The target is a PIN domain nuclease, part of a toxin-antitoxin system from the Bacteroidota/Chlorobiota group.

Target sequence: MPFLLDTHTFIWFINGDPNLPKGVIKEIQSLKNQCFISIASIWEIAIKSKLGKLSFSGGFDKLEEFLTENQIEILPITFNHIQTLNELDFQHRDPFDRILIAQGISEKITILTMDQNFKLYNVTVLW

Starting nanobody, numbered sequentially along the chain: EVQLLESGGGLVQPGGSLRLSCAASGRSISDFSVGWFRQAPGKGREFVATITWFIDSTYYGDSVKGRFTISRDNSKNTAYLQMNSLRAEDTAVYYCAAAKNHGGNVLDEDDYDYWGQGTQVTVSS

Backbone model:
């Protein structure tokens, strides 16, 4: 089953954060599932790092290595994703969240997120 | 492979302080989440503290929160555990550990791949 990790879920996963539920970890690690991280989430991480809101010693080289080792694929943004995004109602959401939702809708991918606000949209979520 | 060597243990009075060091060799300590665990005589290993590799987040066991501080210095390839306000129940062998698999849970000793040999901390009046 394909899953799209939201940015927060991915950060918790890569960091081994105890707040990430065991059930979610098992879904990400299962060979039956295909996990994706949006290029938008990587962009958000880069912004937060430059703004000093994230302090990481691993750098982007280690991020890419981690993705490869865990078979997490980067989901690029397509024109079709932008068309879906343009049709979304404004529910006062972060622009990075909105493109993730649009990708989830367009690709029919379940999003792994704890954020209850994703449920306001026509996208499948799991937590 | 990374090798971990703890130092800084010893005998201290209640209320005292110690700083433990965990020196890494073979690999950079920045490649790992680094944790401290302790084992008192006749007891299982207890999580003490961890500092994560990707984002420098710190986590502490409930019994040590507010008293212990974990840190690391990548330029010295060393992690530290500053232990303040020590109590008799802090008496244990303290182990440094490193987690290569960052997709696990840093509170879980089973997710740590490399372990030091331990350093004894004894708190007695």
């Amino acid at each position: 089953m394909p899953f799209l990790l939201d940015t927060h879920t991915f950060i918790w996963f890569i960091n081994g954060d105890p707040n990430l539920p065991k059930g979610v970890i098992k879904e990400i690690q299962s060979l039956k599932n295909q996990c994706f991280i949006s290029i938008a989430s990587i962009w958000e991480i880069a912004i937060k790092s430059k703004l000093g809101k994230l302090s990481f010693s691993g750098g982007f080289d280690k991020l890419e290595e981690f993705l490869t080792e865990n078979q997490i694929e980067i989901l690029p943004i397509t024109f079709n994703h932008i068309q879906t995004l343009n049709e979304l109602d404004f529910q006062h959401r972060d622009p990075f969240d909105r493109i993730l939702i649009a990708q989830g809708i367009s690709e029919k991918i379940t999003i792994l997120t704890m954020d209850q606000n994703f449920k306001l949209y026509n996208v499948t979520v799991l937590w | 492979e990374v090798q971990l060597l703890e130092s800084g243990g010893g005998l201290v009075q209640p209320g005292g302080s110690l700083r433990l060091s965990c020196a890494a060799s073979g690999r950079s300590i920045s490649d790992f989440s680094v944790g401290w665990f302790r084992q008192a005589p006749g007891k299982g290993r207890e999580f003490v503290a961890t500092i994560t590799w990707f984002i420098d987040s710190t986590y502490y066991g409930d019994s040590v929160k507010g008293r212990f501080t974990i840190s690391r210095d990548n330029s010295k390839n060393t992690a530290y555990l500053q232990m303040n306000s020590l109590r008799a129940e802090d008496t244990a062998v303290y182990y440094c550990a490193a987690a290569k698999n960052h997709g696990g849970n840093v509170l879980d000793e089973d997710d740590y791949d490399y372990w030091g040999q331990g350093t004894q901390v004894t708190v007695s009046s």

Every structure and effect described here comes from a computed prediction of how the two proteins meet, and none has been measured.

## Mutant 1: positions 31 and 106

Changing the nanobody's aspartate 31 to asparagine in CDR1 and valine 106 to glycine in CDR3 gives a large predicted loss. In the starting design, Asp31 forms a salt bridge with target Lys62, while Val106 lies against target Gly16 and makes a backbone hydrogen bond with it. The mutant cannot be placed reliably on the target. Removing the charge or loosening the loop could each be responsible, and the starting design remains the incumbent.

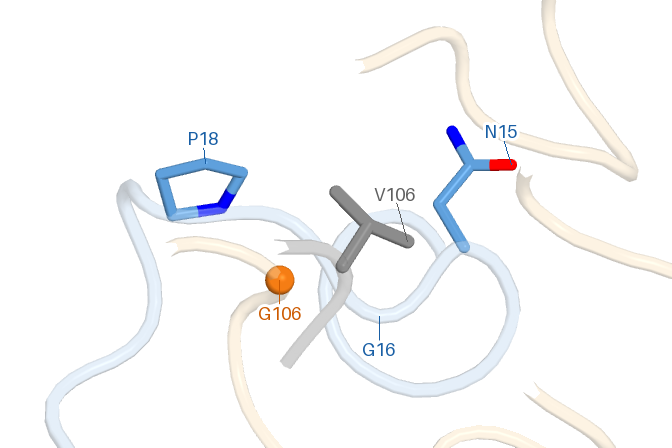
Valine 106 to glycine, with the old side chain in gray, the new residue in orange and target Asn15, Gly16 and Pro18 in blue. These views use one predicted model apiece and draw its polar contacts as dashes; a bond that most other predictions lack is treated as absent in the text.

## Mutant 2: positions 55 and 101

With isoleucine 55 to leucine in CDR2 and asparagine 101 to glycine in CDR3, predicted binding is greatly improved. Leu55 keeps the backbone hydrogen bond to target Asn15 and the contact with target Leu54, but packs against Asn15 in place of Ile11. Asn101 has no steady partner, whereas Gly101 grazes target Phe66, Glu69 and Asn70. Nearby, binder Trp53 reaches target Phe66, and binder Ser57 gains a hydrogen bond to Asn15 as binder Phe54 loses one.

Leucine branches farther from the backbone and may fit better, while glycine may let CDR3 settle closer, but their effects cannot be separated. Both substitutions pass into the new incumbent.

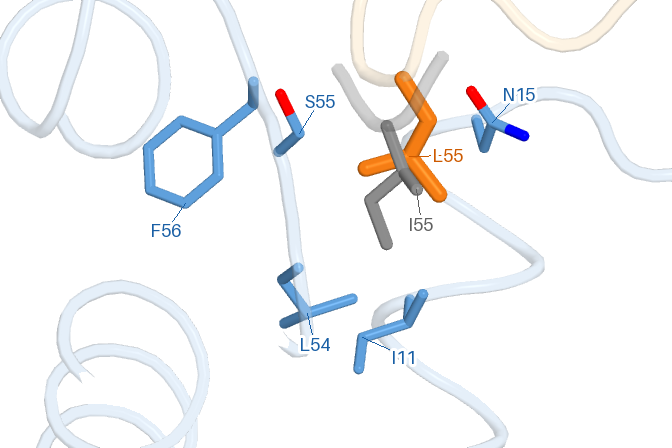
Isoleucine 55 to leucine, beside target Ile11, Asn15, Leu54, Ser55 and Phe56.

## Mutant 3: position 55

Taking leucine 55 to glycine sharply reduces predicted binding. Gly55 makes a backbone hydrogen bond with target Ser55, but nothing replaces the leucine's packing against target Asn15 and Leu54. The bond from binder Ser57 to Asn15 also goes, as does a salt bridge from binder Lys100 to target Glu69. The side chain probably both fills space and steadies the loop. The incumbent keeps Leu55.

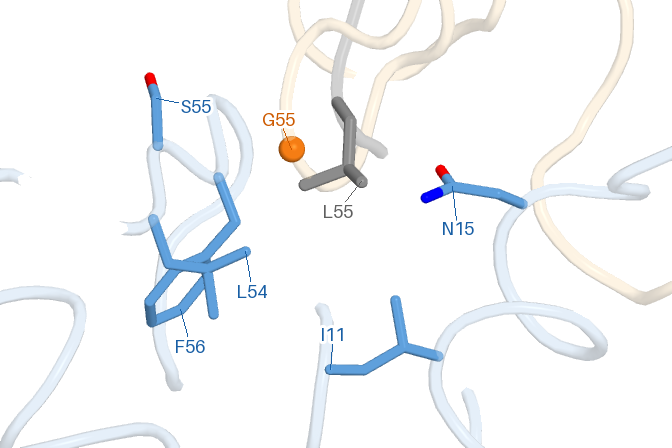
Leucine 55 to glycine, shown with target Asn15, Leu54 and Ser55.

## Mutant 4: positions 54 and 55

Phenylalanine 54 to histidine, together with leucine 55 to tryptophan, produces a large predicted loss. In the incumbent these CDR2 neighbours cover target Ile14, Asn15, Leu54 and Phe56, a mostly nonpolar patch. No dependable arrangement emerges for the mutant, so there are no new contacts to read. Histidine may be too polar or tryptophan too bulky, and neither is kept.

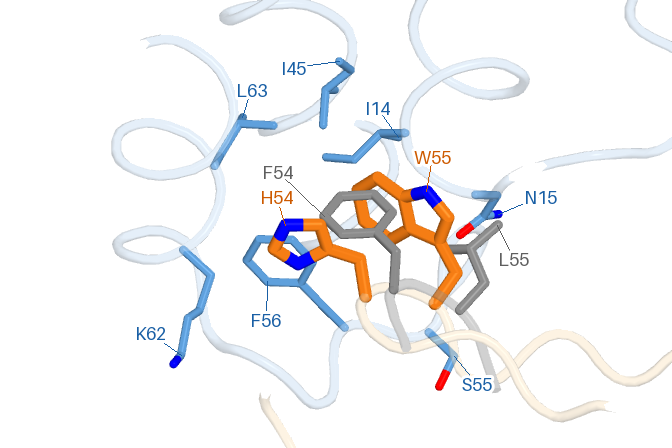
Phenylalanine 54 to histidine and leucine 55 to tryptophan, among target residues including Ile14, Asn15, Phe56 and Lys62.

## Mutant 5: position 105

Predicted binding is essentially unchanged by asparagine 105 to serine in CDR3. Asn105 rests against target Pro18, and the shorter serine only brushes Gly16, Pro18 and Ile25. The asparagine side chain therefore seems to add little that another small polar residue cannot supply. The incumbent stands.

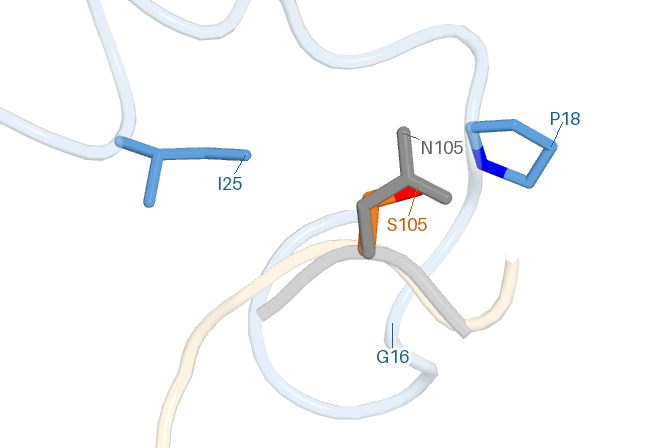
Asparagine 105 to serine, near target Gly16, Pro18 and Ile25.

## Mutant 6: position 102

Histidine 102 to lysine, also in CDR3, leaves predicted binding about level. The His102 backbone hydrogen bonds to target Gln29, whereas lysine has only glancing contact with target Phe13, Gln29, Phe66 and Asn70. Binder Ser30 also loses its backbone bond to target Lys62. Neither bond appears decisive, and the lysine is not adopted.

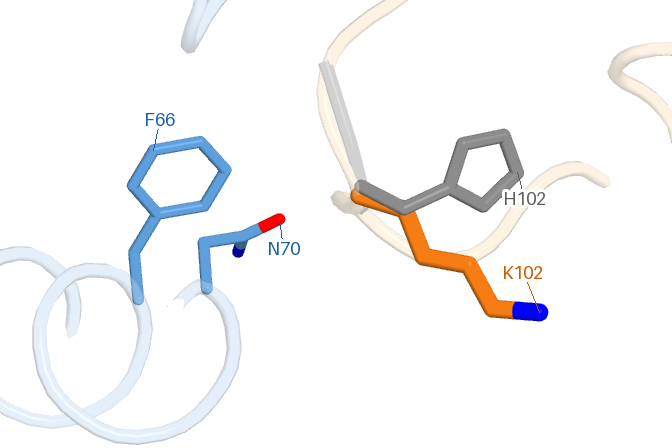
Histidine 102 to lysine, with target Phe66 and Asn70.

## Mutant 7: position 33

Serine 33 to asparagine in CDR1 brings a predicted gain. Ser33 has no consistent contact, and Asn33 only just reaches target Asn15, which hardly explains the result. More happens elsewhere: the backbones of binder Trp53 and Phe54 gain hydrogen bonds to target Ser57, and binder Val106 meets target Pro18. In exchange, Trp53 gives up its bond to the target Ile14 backbone and its packing against Phe66, and binder Ser30 loses its backbone bond to Lys62.

The longer side chain may act indirectly, by adjusting how the neighbouring loops sit. This mutant becomes the incumbent, carrying Asn33, Leu55 and Gly101.

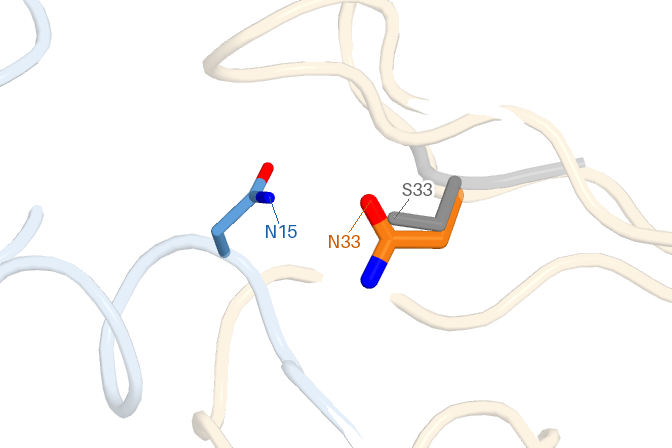
Serine 33 to asparagine, next to target Asn15.

## Mutant 8: positions 55 and 107

Pairing leucine 55 to lysine with leucine 107 to phenylalanine greatly reduces predicted binding. Lys55 retains the contacts with target Asn15 and Leu54 but lacks the one that the incumbent's Leu55 now makes with target Phe56. In CDR3, Phe107 lies against target Pro18 just as leucine does. A charge beside a nonpolar patch is a plausible cost, although the larger ring at 107 could also contribute. Both leucines stay.

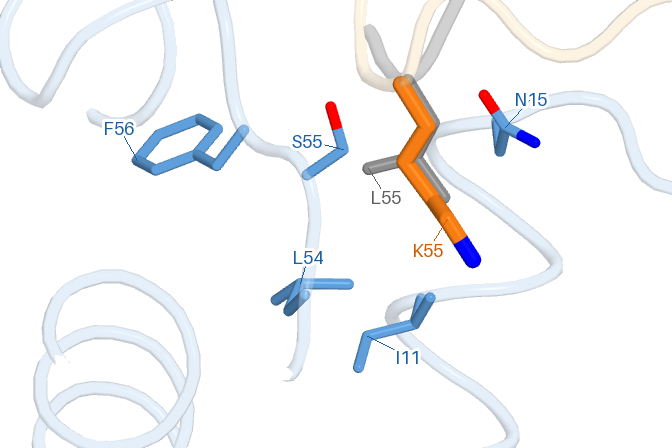
Leucine 55 to lysine, alongside target Asn15, Leu54 and Phe56.

## Mutant 9: position 105

A large predicted loss follows from asparagine 105 to proline. The contact with target Pro18 disappears, and so do two backbone hydrogen bonds on either side, from binder Gly101 to target Asn70 and from binder Val106 to target Gly16. Since serine is tolerated here in the earlier incumbent, the likely problem is that proline's ring forces a different shape on CDR3. Asn105 is retained.

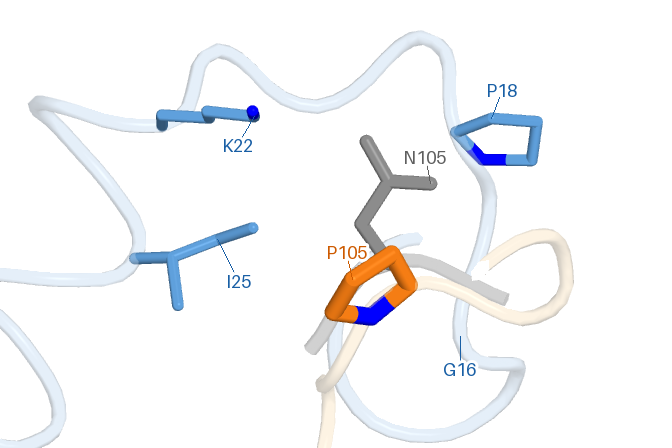
Asparagine 105 to proline, with target Gly16, Pro18, Lys22 and Ile25.

## Mutant 10: position 106

When valine 106 changes to histidine, predicted binding is much reduced. Valine packs against target Gly16 and Pro18 and bonds to Gly16 backbone to backbone. Histidine bonds to Gly16 through its side chain instead, and its packing shifts from Pro18 to Asp17. Binder Gly101 also loses its bond to target Asn70. The larger, more polar ring seems to displace the loop, and the incumbent keeps its valine.

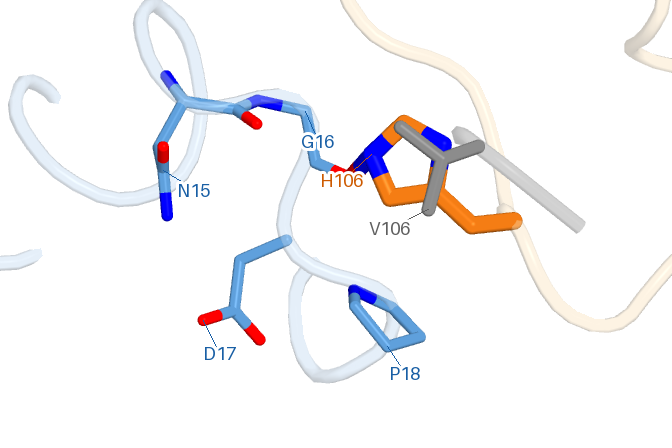
Valine 106 to histidine, beside target Asn15, Gly16, Asp17 and Pro18.

## Mutant 11: position 54

Trimming phenylalanine 54 to alanine causes a large predicted loss. Ala54 still touches target Ile14 and holds the backbone hydrogen bond with target Ser57, but it no longer reaches Asn15 or Phe56. Added contacts from binder Trp53 to target Phe66 and binder Tyr59 to Asn15 do not compensate. This single substitution points to the ring's packing as a major part of the interface, and Phe54 stays.

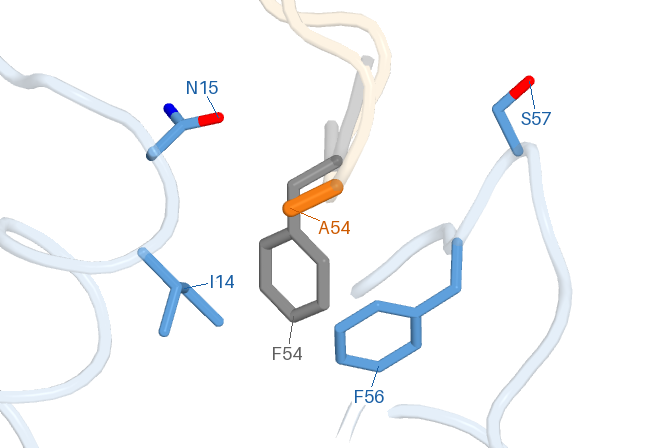
Phenylalanine 54 to alanine, facing target Ile14, Asn15, Phe56 and Ser57.

## Mutant 12: positions 54 and 102

Phenylalanine 54 to arginine, combined with histidine 102 to leucine, reduces predicted binding severely. The incumbent's Phe54 sits against target Ile14, Asn15 and Phe56, while His102 now only skims the surface. The mutant's placement is too uncertain to assign contacts. Given the alanine result, arginine on that nonpolar patch is the likelier cause, but the leucine is not tested alone. Neither is carried forward.

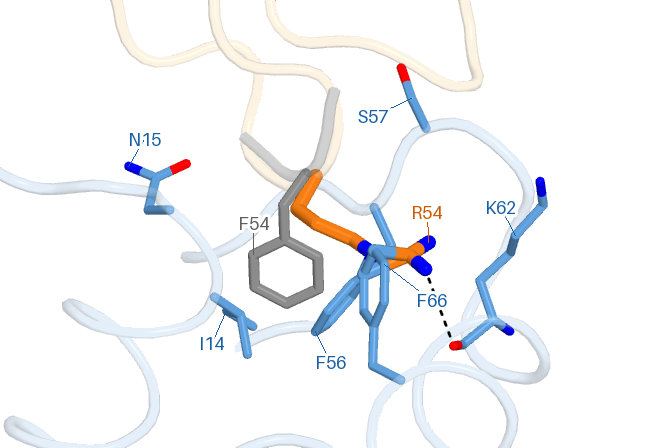
Phenylalanine 54 to arginine, amid target Ile14, Asn15, Phe56, Ser57, Lys62 and Phe66.

## Mutant 13: positions 54 and 55

Changing both phenylalanine 54 and leucine 55 to histidine gives a large predicted loss. The original pair share target Asn15 and Phe56, with Ile14 and Leu54 on their flanks, and the mutant yields no trustworthy complex. Histidines retain much of the bulk, so the result suggests that this patch needs nonpolar character as well as volume. The incumbent holds.

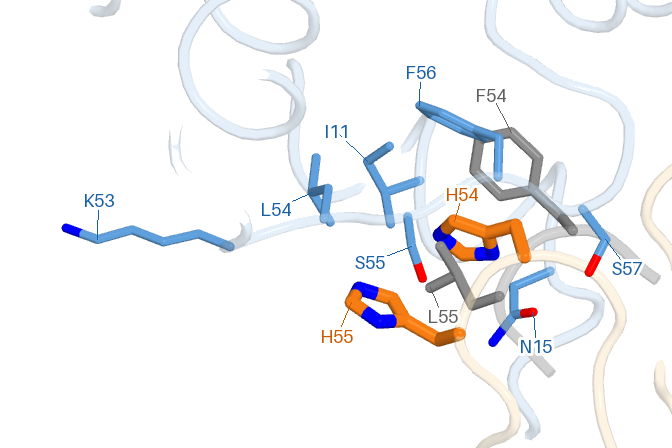
Phenylalanine 54 and leucine 55 each changed to histidine, near target Asn15, Leu54, Phe56 and Ser57.

## Mutant 14: positions 31 and 59

Predicted binding is reduced by aspartate 31 to leucine with tyrosine 59 to serine. Leu31 trades the salt bridge to target Lys62 for packing and a backbone hydrogen bond with the same residue. In CDR2, Tyr59 bonds to target Asp17 and leans on Pro18, whereas the short serine engages neither. Binder Phe54, Leu55 and Val106 each lose a contact too. Either substitution could account for the loss, and both are dropped.

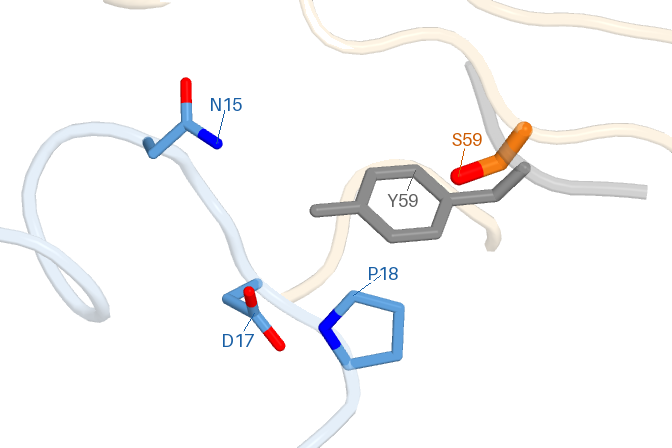
Tyrosine 59 to serine, with target Asn15, Asp17 and Pro18.

## Mutant 15: position 102

Histidine 102 to lysine, this time alongside Asn33, makes no appreciable difference to predicted binding. Both residues touch target Phe13, Gln29, Phe66 and Asn70 only lightly, as would suit a peripheral position. His102 remains.

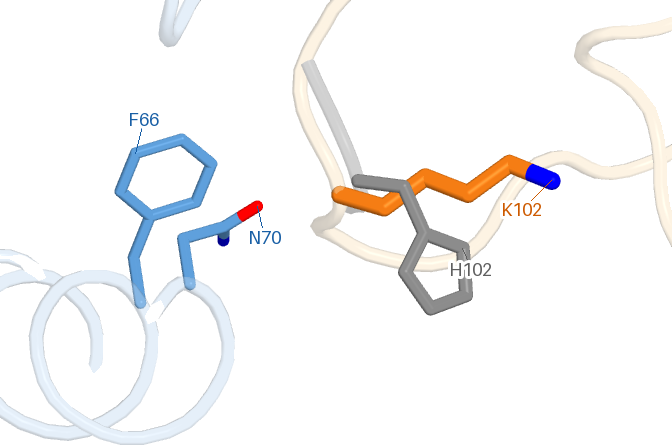
Histidine 102 to lysine, shown beside target Phe66 and Asn70.

## Mutant 16: position 56

With aspartate 56 to asparagine in CDR2, predicted binding is effectively unchanged. Asp56 has only marginal contact with target Ser57, and the similarly sized, neutral asparagine forms a hydrogen bond to it. Such a bond may do little more than replace one to water. The substitution is not kept.

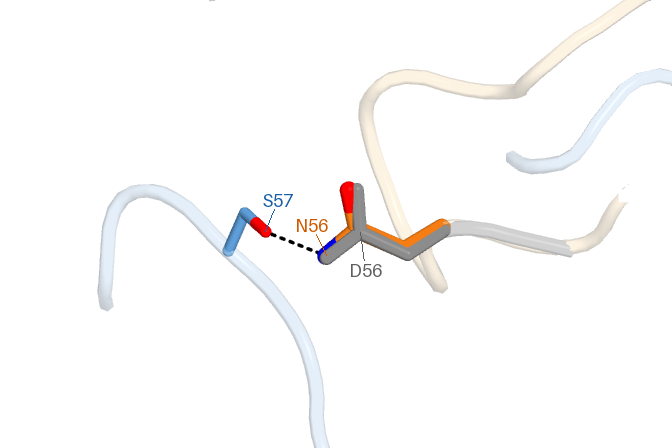
Aspartate 56 to asparagine, next to target Ser57.

## The resulting design

The best design overall is mutant 7, which carries serine 33 to asparagine, isoleucine 55 to leucine and asparagine 101 to glycine. Its predicted binding is greatly improved over the start, and its interface is modelled with confidence.

Final sequence: EVQLLESGGGLVQPGGSLRLSCAASGRSISDFNVGWFRQAPGKGREFVATITWFLDSTYYGDSVKGRFTISRDNSKNTAYLQMNSLRAEDTAVYYCAAAKGHGGNVLDEDDYDYWGQGTQVTVSS

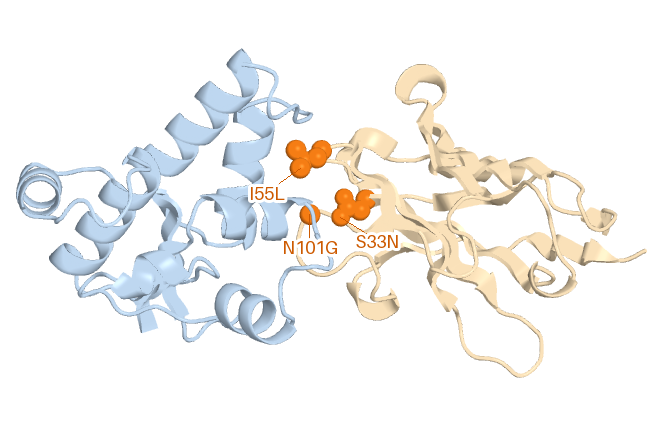
The whole final complex, with the target in pale blue, the binder in pale orange and the side chains that differ from the start as orange spheres.

## What this target wants

The predictions favor a nonpolar CDR2 tip against target Ile14, Leu54 and Phe56. Binder Phe54 and Leu55 have the clearest support, since removing either side chain alone causes a large predicted loss. Histidine, tryptophan and positively charged residues also fare badly where tried at these two positions, though always in double mutants. Around the tip, binder Thr52, Ser57 and the Leu55 backbone hydrogen bond to target Asn15, and binder Trp53 lies against target Ile14 and Lys62.

At target Gly16 to Pro18, the predictions favor a compact nonpolar residue, valine, at binder position 106, with its backbone bonded to Gly16 and binder Leu107 beside it on Pro18. They argue against histidine at 106 and proline at 105. Keeping an acid at binder position 31 for target Lys62 and a tyrosine at 59 for target Asp17 and Pro18 also looks preferable, although neither is tested alone.

Asparagine is favored at binder position 33, probably for an indirect effect, and glycine at 101 belongs to a gain shared with Leu55. Binder positions 56, 102 and 105 accept asparagine, lysine and serine respectively with little predicted change, so they offer the most room for polar variation.